# Side-chain replacements in a nanobody against a Xanthomonas barstar domain protein

The target was a barstar (barnase inhibitor) domain-containing protein from Xanthomonas.

Target sequence: MKNLNVIRKLDGMKKYQKWKESWGNSDLDIFSFLSNEGSPEEALVFCKILFPDFVIFNDLIFLDFRFDEKQVSAWATELGNDMENLQIFVNSVHLYDVFGGYQEDVDDAVFEALAEAVEISWGMILRNKFPSQNFVVNRSSGEHGYGPVVNFYQVFYFD

Starting nanobody, numbered sequentially: DVQLVESGGGLVQPGGSLRLSCAASGRTLRIEMMGWFRQAPGKEREFIGAISLISGSSYYALSEKGRFTISRDNSKNTLYLQMNSLRPEDTAVYYCAAAYISSTTKEINIYWGQGTLVTVSS

Co-folded model of the target and the binder:
Amino acid sequence: MKNLNVIRKLDGMKKYQKWKESWGNSDLDIFSFLSNEGSPEEALVFCKILFPDFVIFNDLIFLDFRFDEKQVSAWATELGNDMENLQIFVNSVHLYDVFGGYQEDVDDAVFEALAEAVEISWGMILRNKFPSQNFVVNRSSGEHGYGPVVNFYQVFYFD
Amino acid sequence: DVQLVESGGGLVQPGGSLRLSCAASGRTLRIEMMGWFRQAPGKEREFIGAISLISGSSYYALSEKGRFTISRDNSKNTLYLQMNSLRPEDTAVYYCAAAYISSTTKEINIYWGQGTLVTVSS
């Protein structure tokens, strides 16, 4: 038997481990935790990051949840109307910002695994929805205190 | 919030070189892009170039002719602008900028340094 992990091993799951230990039962797993402690609405909200909607503007593809036409147009003026560079800036998500209001201590390993999941998901969705386009999807580690970030942009020279 | 302090400006002869630095401090964890702008007397602020803190890629204004190079030292939160083959028309105040997009409002938030003066004169 060979196990294939799609995302990295779930390390640093402190809240889950404390919950599991409080029951004194070795048969509990992460799905028991989800059943007892999970929020379906919060899970669904995070799916809008994993499976995002897109806006097509000036032949460029933007994340819907980061795009506002007035803001993007104003910033394009600051960059000398270079919309390709602006695409790279807009099409990103910072995992710390997604949970910026969360008050409990969370191990960085959890944020790194979430970022990996976003990176994989965006790679698959972009390929599926825009098969004639070429994309780069990047994930930065939390090195130097910046936290994990995922972004994408189009590549036009090919082919 | 975020403080940006430029340094390295001064008087330089035409054809000379100068390296500007921008030190970032404060709440820098949200910053997604850093860049350089300049403003000559009586002119509007002009974009020079930027670097994505996400991809590490550098981007330059279409009018830039390859005399300027942007680089970053991640370990010190410092952005650099290397300027070569300087001309009198490069005389300006040079500004460092840092930006991020608010997740809740989608507003582009930009922070500016105080600027550093570069004078190119014989």
């Amino acid at each position: 038997m060979k196990n294939l992990n799609v995302i990295r091993k779930l390390d640093g799951m402190k809240k889950y481990q404390k919950w599991k230990e409080s029951w004194g039962n070795s048969d509990l797993d992460i799905f028991s935790f989800l059943s007892n402690e999970g929020s379906p609405e919060e899970a669904l909200v995070f799916c809008k990051i994993l499976f995002p909607d897109f806006v097509i503007f000036n032949d460029l593809i933007f994340l819907d949840f980061r795009f506002d036409e007035k803001q993007v147009s104003a910033w394009a003026t600051e960059l000398g109307n270079d919309m390709e560079n602006l695409q790279i800036f807009v099409n990103s998500v910072h995992l710390y910002d997604v949970f910026g209001g969360y008050q409990e201590d969370v191990d960085d390993a959890v944020f790194e695994a979430l970022a990996e999941a976003v990176e994989i998901s965006w790679g698959m969705i972009l390929r599926n929805k825009f098969p004639s386009q070429n994309f780069v999807v990047n994930r930065s580690s939390g090195e130097h205190g910046y936290g994990p970030v995922v972004n994408f942009y189009q590549v036009f020279y090919f082919d | 919030d975020v403080q940006l302090v430029e340094s390295g400006g001064g008087l330089v002869q035409p054809g000379g070189s100068l390296r500007l630095s921008c030190a970032a401090s404060g709440r820098t964890l949200r910053i997604e892009m850093m860049g350089w702008f300049r403003q000559a007397p009586g002119k509007e602020r002009e974009f020079i170039g930027a670097i994505s803190l996400i991809s590490g890629s550098s981007y330059y204004a279409l009018s830039e002719k390859g005399r300027f190079t942007i680089s970053r030292d991640n370990s010190k939160n410092t952005l650099y602008l290397q300027m070569n083959s300087l001309r009198p028309e490069d005389t300006a105040v040079y500004y460092c900028a840092a930006a991020y997009i608010s997740s809740t409002t989608k507003e582009i938030n930009i922070y500016w340094g105080q600027g550093t003066l570069v004078t190119v004169s014989s």

All structures and binding outcomes were computed from models of the complex, and none was measured.

## I to V at position 110

In simulations of the complex, the variant with I to V at position 110 bound more favorably than the starting design. Both side chains rested against target W75 from CDR3, while binder R30 lost its salt bridge to target D97, so the contacts did not explain the gain. This variant became the template, the best design so far and the base for further trials.

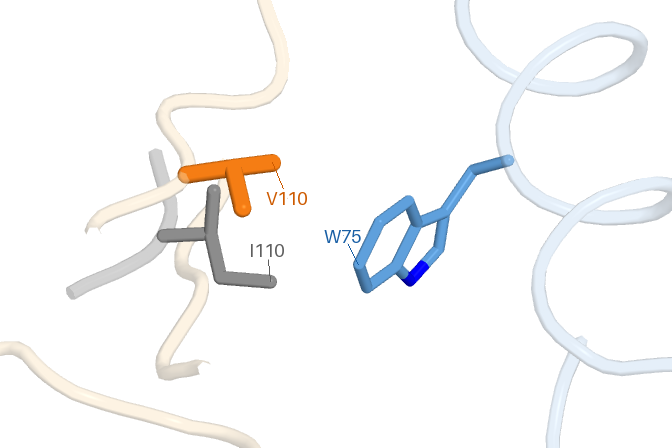
I to V at position 110 beside target W75, with the old side chain gray, the new one orange and the target blue. These views use one predicted model apiece and draw its polar contacts as dashes; only those that persist from model to model count as bonds in the text.

## A to L at position 99

The variant with A to L at position 99 was predicted to be a far worse binder than the template. The CDR3 alanine had touched target F89, but the leucine variant yielded no reliable pose, leaving the cause unclear.

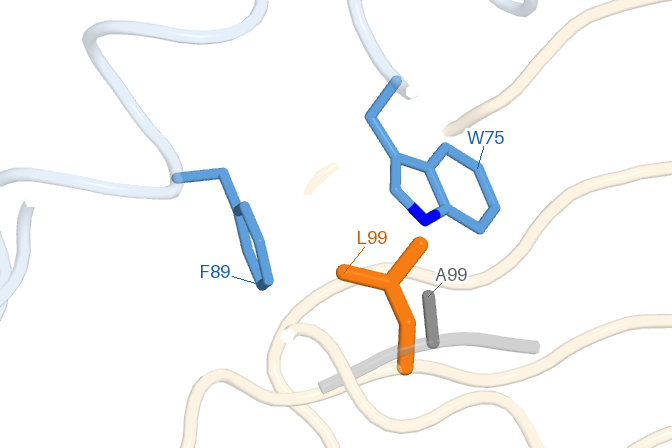
A to L at position 99, with target W75 and F89.

## L to F at position 53 and K to N at position 106

With L to F at position 53 and K to N at position 106, the binder's predicted rank fell far below the template's. L53 in CDR2 had lacked steady contacts, whereas K106 in CDR3 had hydrogen-bonded to the backbone of target D64 and F67. Asparagine may have been too short to reach that loop, but the pose was uncertain and neither replacement was tested alone.

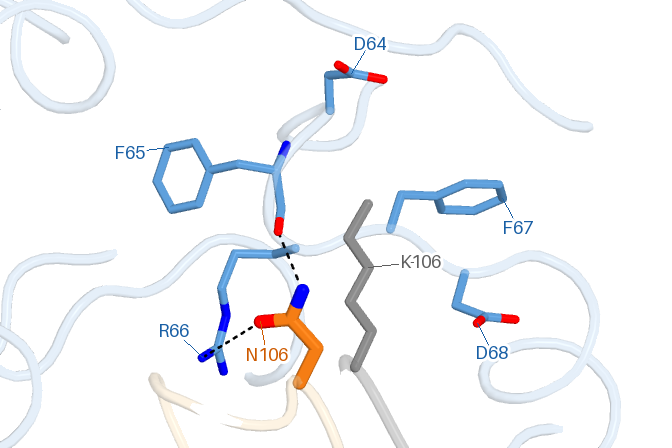
K to N at position 106, with target residues D64 through D68.

## I to V at position 108

In simulations, the variant with I to V at position 108 bound far less favorably than the template. I108 in CDR3 had nestled against target Q71, W75 and F89, its backbone hydrogen-bonded to Q71. No dependable pose emerged, but valine, one carbon smaller, may have underfilled this site.

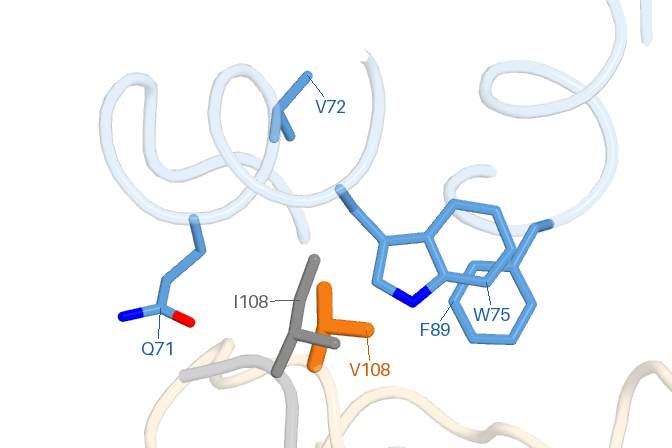
I to V at position 108, with target Q71, V72, W75 and F89.

## E to D at position 32 and I to L at position 101

Combining E to D at position 32 with I to L at position 101 gave a far worse predicted binder than the template. E32 in CDR1 had formed a salt bridge with target R66, and I101 in CDR3 had lain against target R66, F89 and V90. The variant could not be placed reliably, and this trial did not separate the replacements.

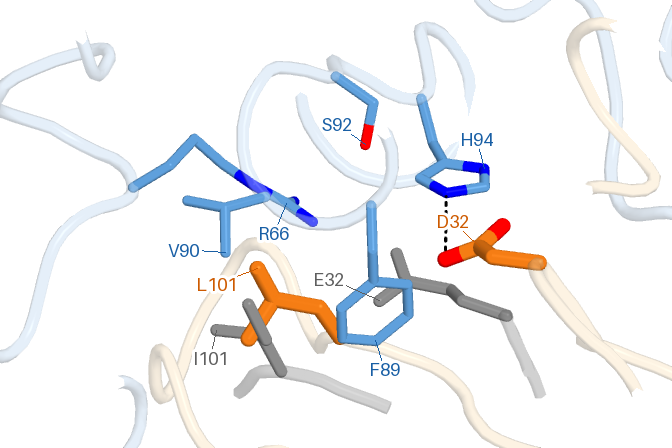
E to D at position 32 and I to L at position 101, with target R66, F89, V90 and H94.

## Y to R at position 59 and A to G at position 99

With Y to R at position 59 and A to G at position 99, the binder was computed to rank far below the template. Y59 in CDR2 had leaned on target N85, and binder A99 on target F89. Losing either the ring or the methyl group could have cost packing, though no trustworthy pose showed this.

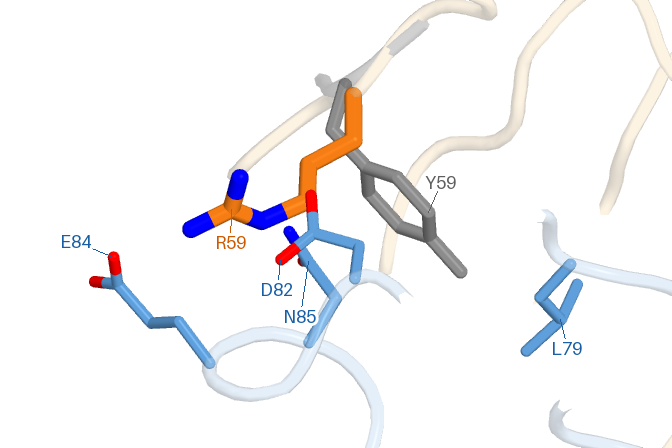
Y to R at position 59, laid onto the template's pose, with target L79, D82, E84 and N85.

## I to L at position 108

In the modelled complex, I to L at position 108 made binding far less favorable than the template's. The variant had no convincing pose. Because leucine matches isoleucine in size, the surface around target W75 and F89 appeared sensitive to where the side chain branched.

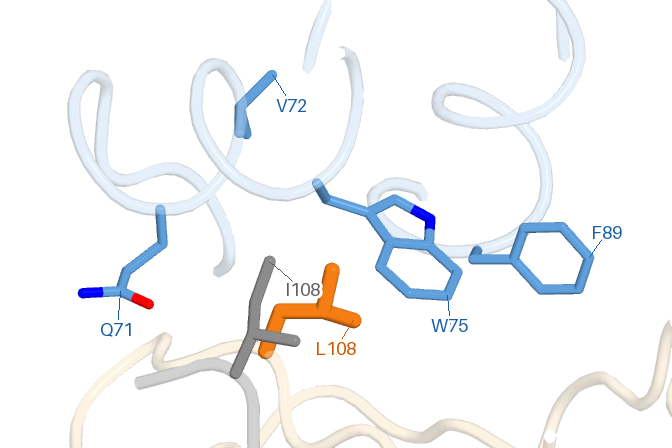
I to L at position 108, with target Q71, V72, W75 and F89.

## E to D at position 32

On its own, E to D at position 32 produced a far worse predicted binder than the template. Aspartate kept the hydrogen bond to target H94 but lost the salt bridge to R66 and the packing against F89 and H94. New contacts from binder Y100 to target H94 and D97 did not compensate. The charge was unchanged, which suggested that glutamate's reach mattered.

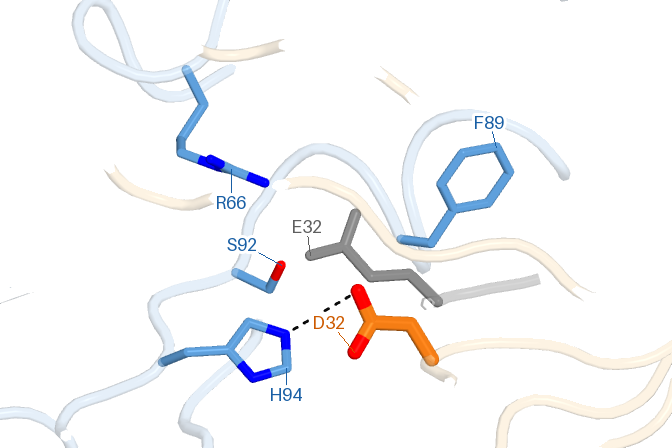
E to D at position 32, with target R66, F89, S92 and H94.

## A to L at position 99 and Y to I at position 100

With A to L at position 99 and Y to I at position 100, the binder ranked far below the template in the predictions. Y100 in CDR3 had only grazed target F89, and the new pose was unresolved. Leucine at position 99 had already fared poorly alone, so the isoleucine's effect remained unknown.

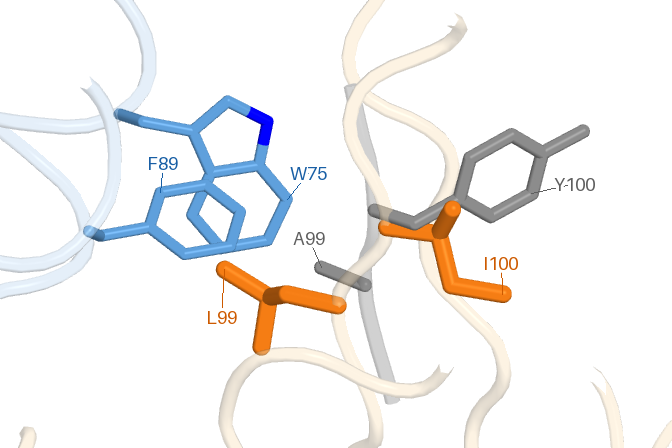
A to L at position 99 and Y to I at position 100, with target W75 and F89.

## R to G at position 30

In simulations, the variant with R to G at position 30 bound about as favorably as the template, which was retained. The CDR1 arginine had merely brushed target D97 and Y146, and glycine still brushed Y146. The long, charged side chain apparently contributed little.

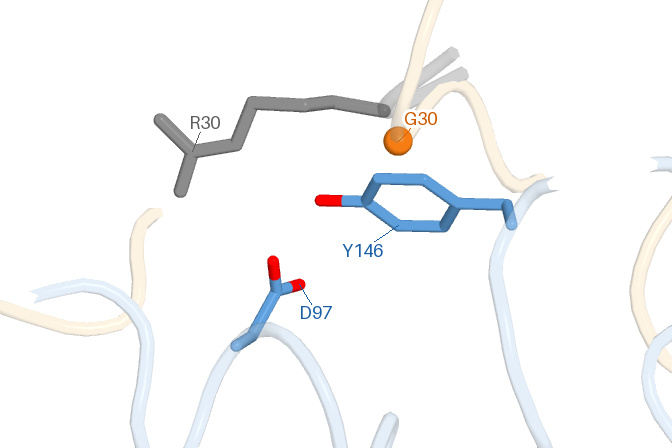
R to G at position 30, with target D97 and Y146.

## I to T at position 108

The variant with I to T at position 108 was expected to be a far worse binder than the template. Its pose was unreliable. Threonine keeps isoleucine's branching but is smaller and polar, probably a poor match for the rings of target W75 and F89.

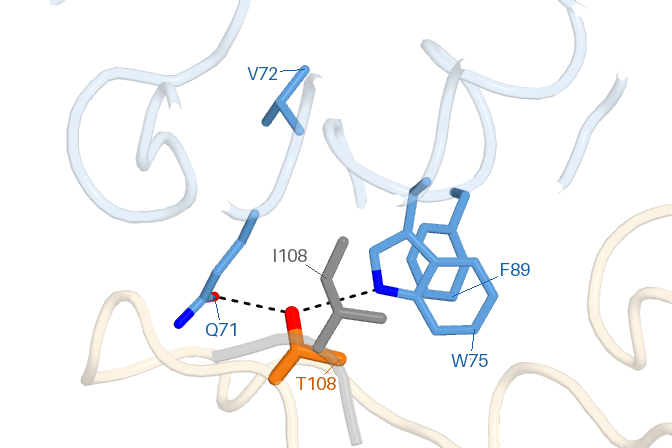
I to T at position 108, with target Q71, V72, W75 and F89.

## E to S at position 32

With E to S at position 32, the binder's computed rank lay far below the template's. No clear pose was found. Serine lacks both the charge and the length to pair with target R66, so the result fitted the inference drawn from aspartate.

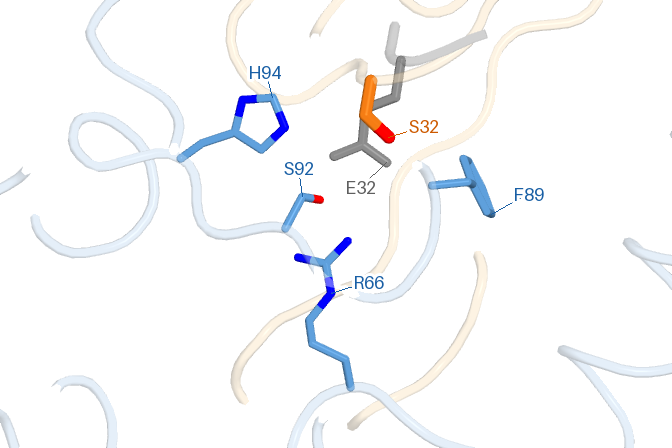
E to S at position 32, with target R66, F89, S92 and H94.

## I to M at position 108

In simulations, I to M at position 108 left the nanobody binding far less favorably than the template. Methionine is nonpolar but unbranched and flexible, and it gave no settled pose. Hydrophobicity alone seemed insufficient beside target W75 and F89.

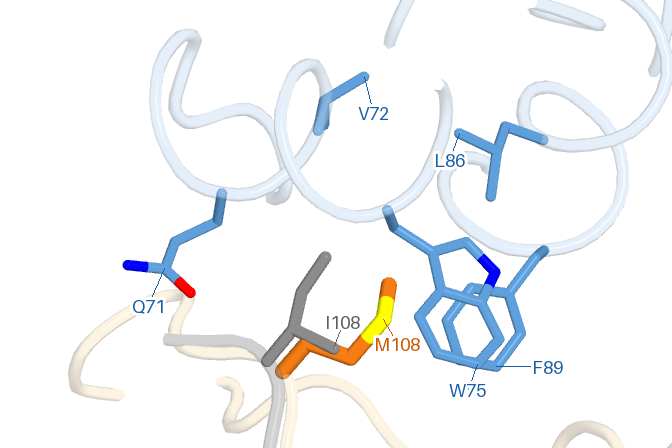
I to M at position 108, with target Q71, W75, L86 and F89.

## S to V at position 55

The variant with S to V at position 55 was a better predicted binder than the template and took its place. The CDR2 serine had scarcely reached target I88, whereas valine packed against it, plausibly burying more nonpolar surface. Binder R30 also gained a hydrogen bond to target Y146, and binder S103 met target D97.

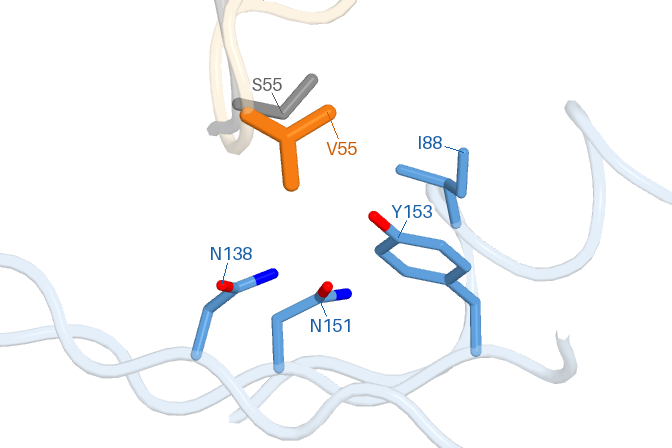
S to V at position 55, with target I88, N138, N151 and Y153.

## L to F at position 29 and A to L at position 99

With L to F at position 29 and A to L at position 99, the binder was predicted to rank above the template, and both replacements were kept. F29 in CDR1 maintained the contact with target Y146, and L99, like alanine in this template, lay against target W75 and F89. The larger side chains may have filled these sites more fully. However, L99 had fared poorly without binder V55 and F29, so its effect appeared to depend on context, in a way the contacts did not explain.

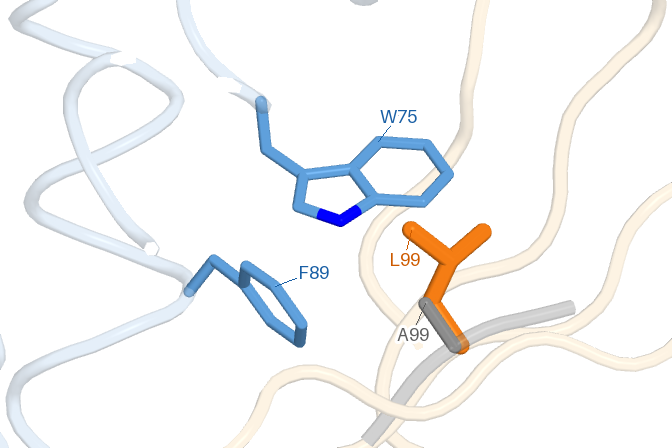
A to L at position 99, with target W75 and F89.

## S to N at position 52

In the modelled complex, the variant with S to N at position 52 bound about as favorably as the template and was not carried forward. The CDR2 serine had skimmed target I88, and asparagine only skimmed I88 and F89, consistent with a peripheral role.

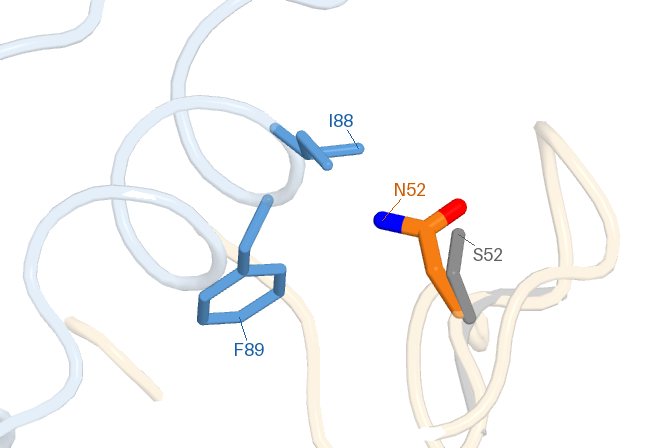
S to N at position 52, with target I88 and F89.

## F to P at position 29 and I to F at position 108

Together, F to P at position 29 and I to F at position 108 gave a far worse predicted binder than the template. Proline nearly lost touch with target Y146, while F108 kept isoleucine's contacts and added target V72 and L86. Lost packing, a constrained CDR1 backbone or crowding by the new ring could each have been responsible.

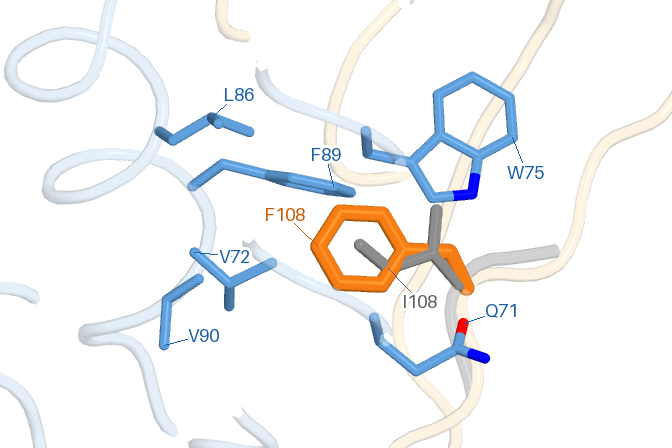
I to F at position 108, with target Q71, V72, W75, L86 and F89.

## The final design and what the predictions favored

The best design carried I to V at position 110, S to V at position 55, L to F at position 29 and A to L at position 99. It was predicted to bind far better than the start, with a confidently modelled interface.

Final sequence: DVQLVESGGGLVQPGGSLRLSCAASGRTFRIEMMGWFRQAPGKEREFIGAISLIVGSSYYALSEKGRFTISRDNSKNTLYLQMNSLRPEDTAVYYCAALYISSTTKEINVYWGQGTLVTVSS

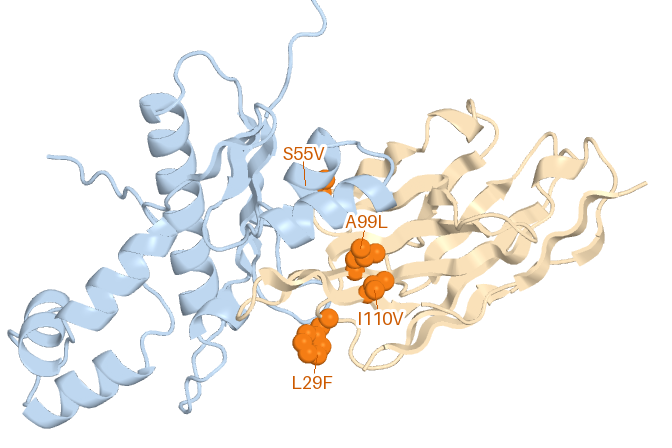
The final complex, with the target pale blue, the binder pale orange and side chains differing from the start as orange spheres.

The predictions favored aliphatic CDR3 side chains against target W75 and F89, supplied by L99, I101, I108 and V110. Position 108 tolerated only isoleucine among the residues tried, and L99 succeeded only alongside F29 and V55. Position 32 favored glutamate, an acid long enough to reach target R66. The best model also placed a small nonpolar residue at position 55 against target I88, an aromatic ring at position 29 against target Y146, and lysine at position 106 along the target's D64 to D68 loop, although the last two preferences were never isolated.

Binder positions 30 and 52 were indifferent to the replacements tried. The predictions argued mainly against shortening binder E32 or altering the size, branching or polarity of binder I108, where even conservative replacements carried a large cost.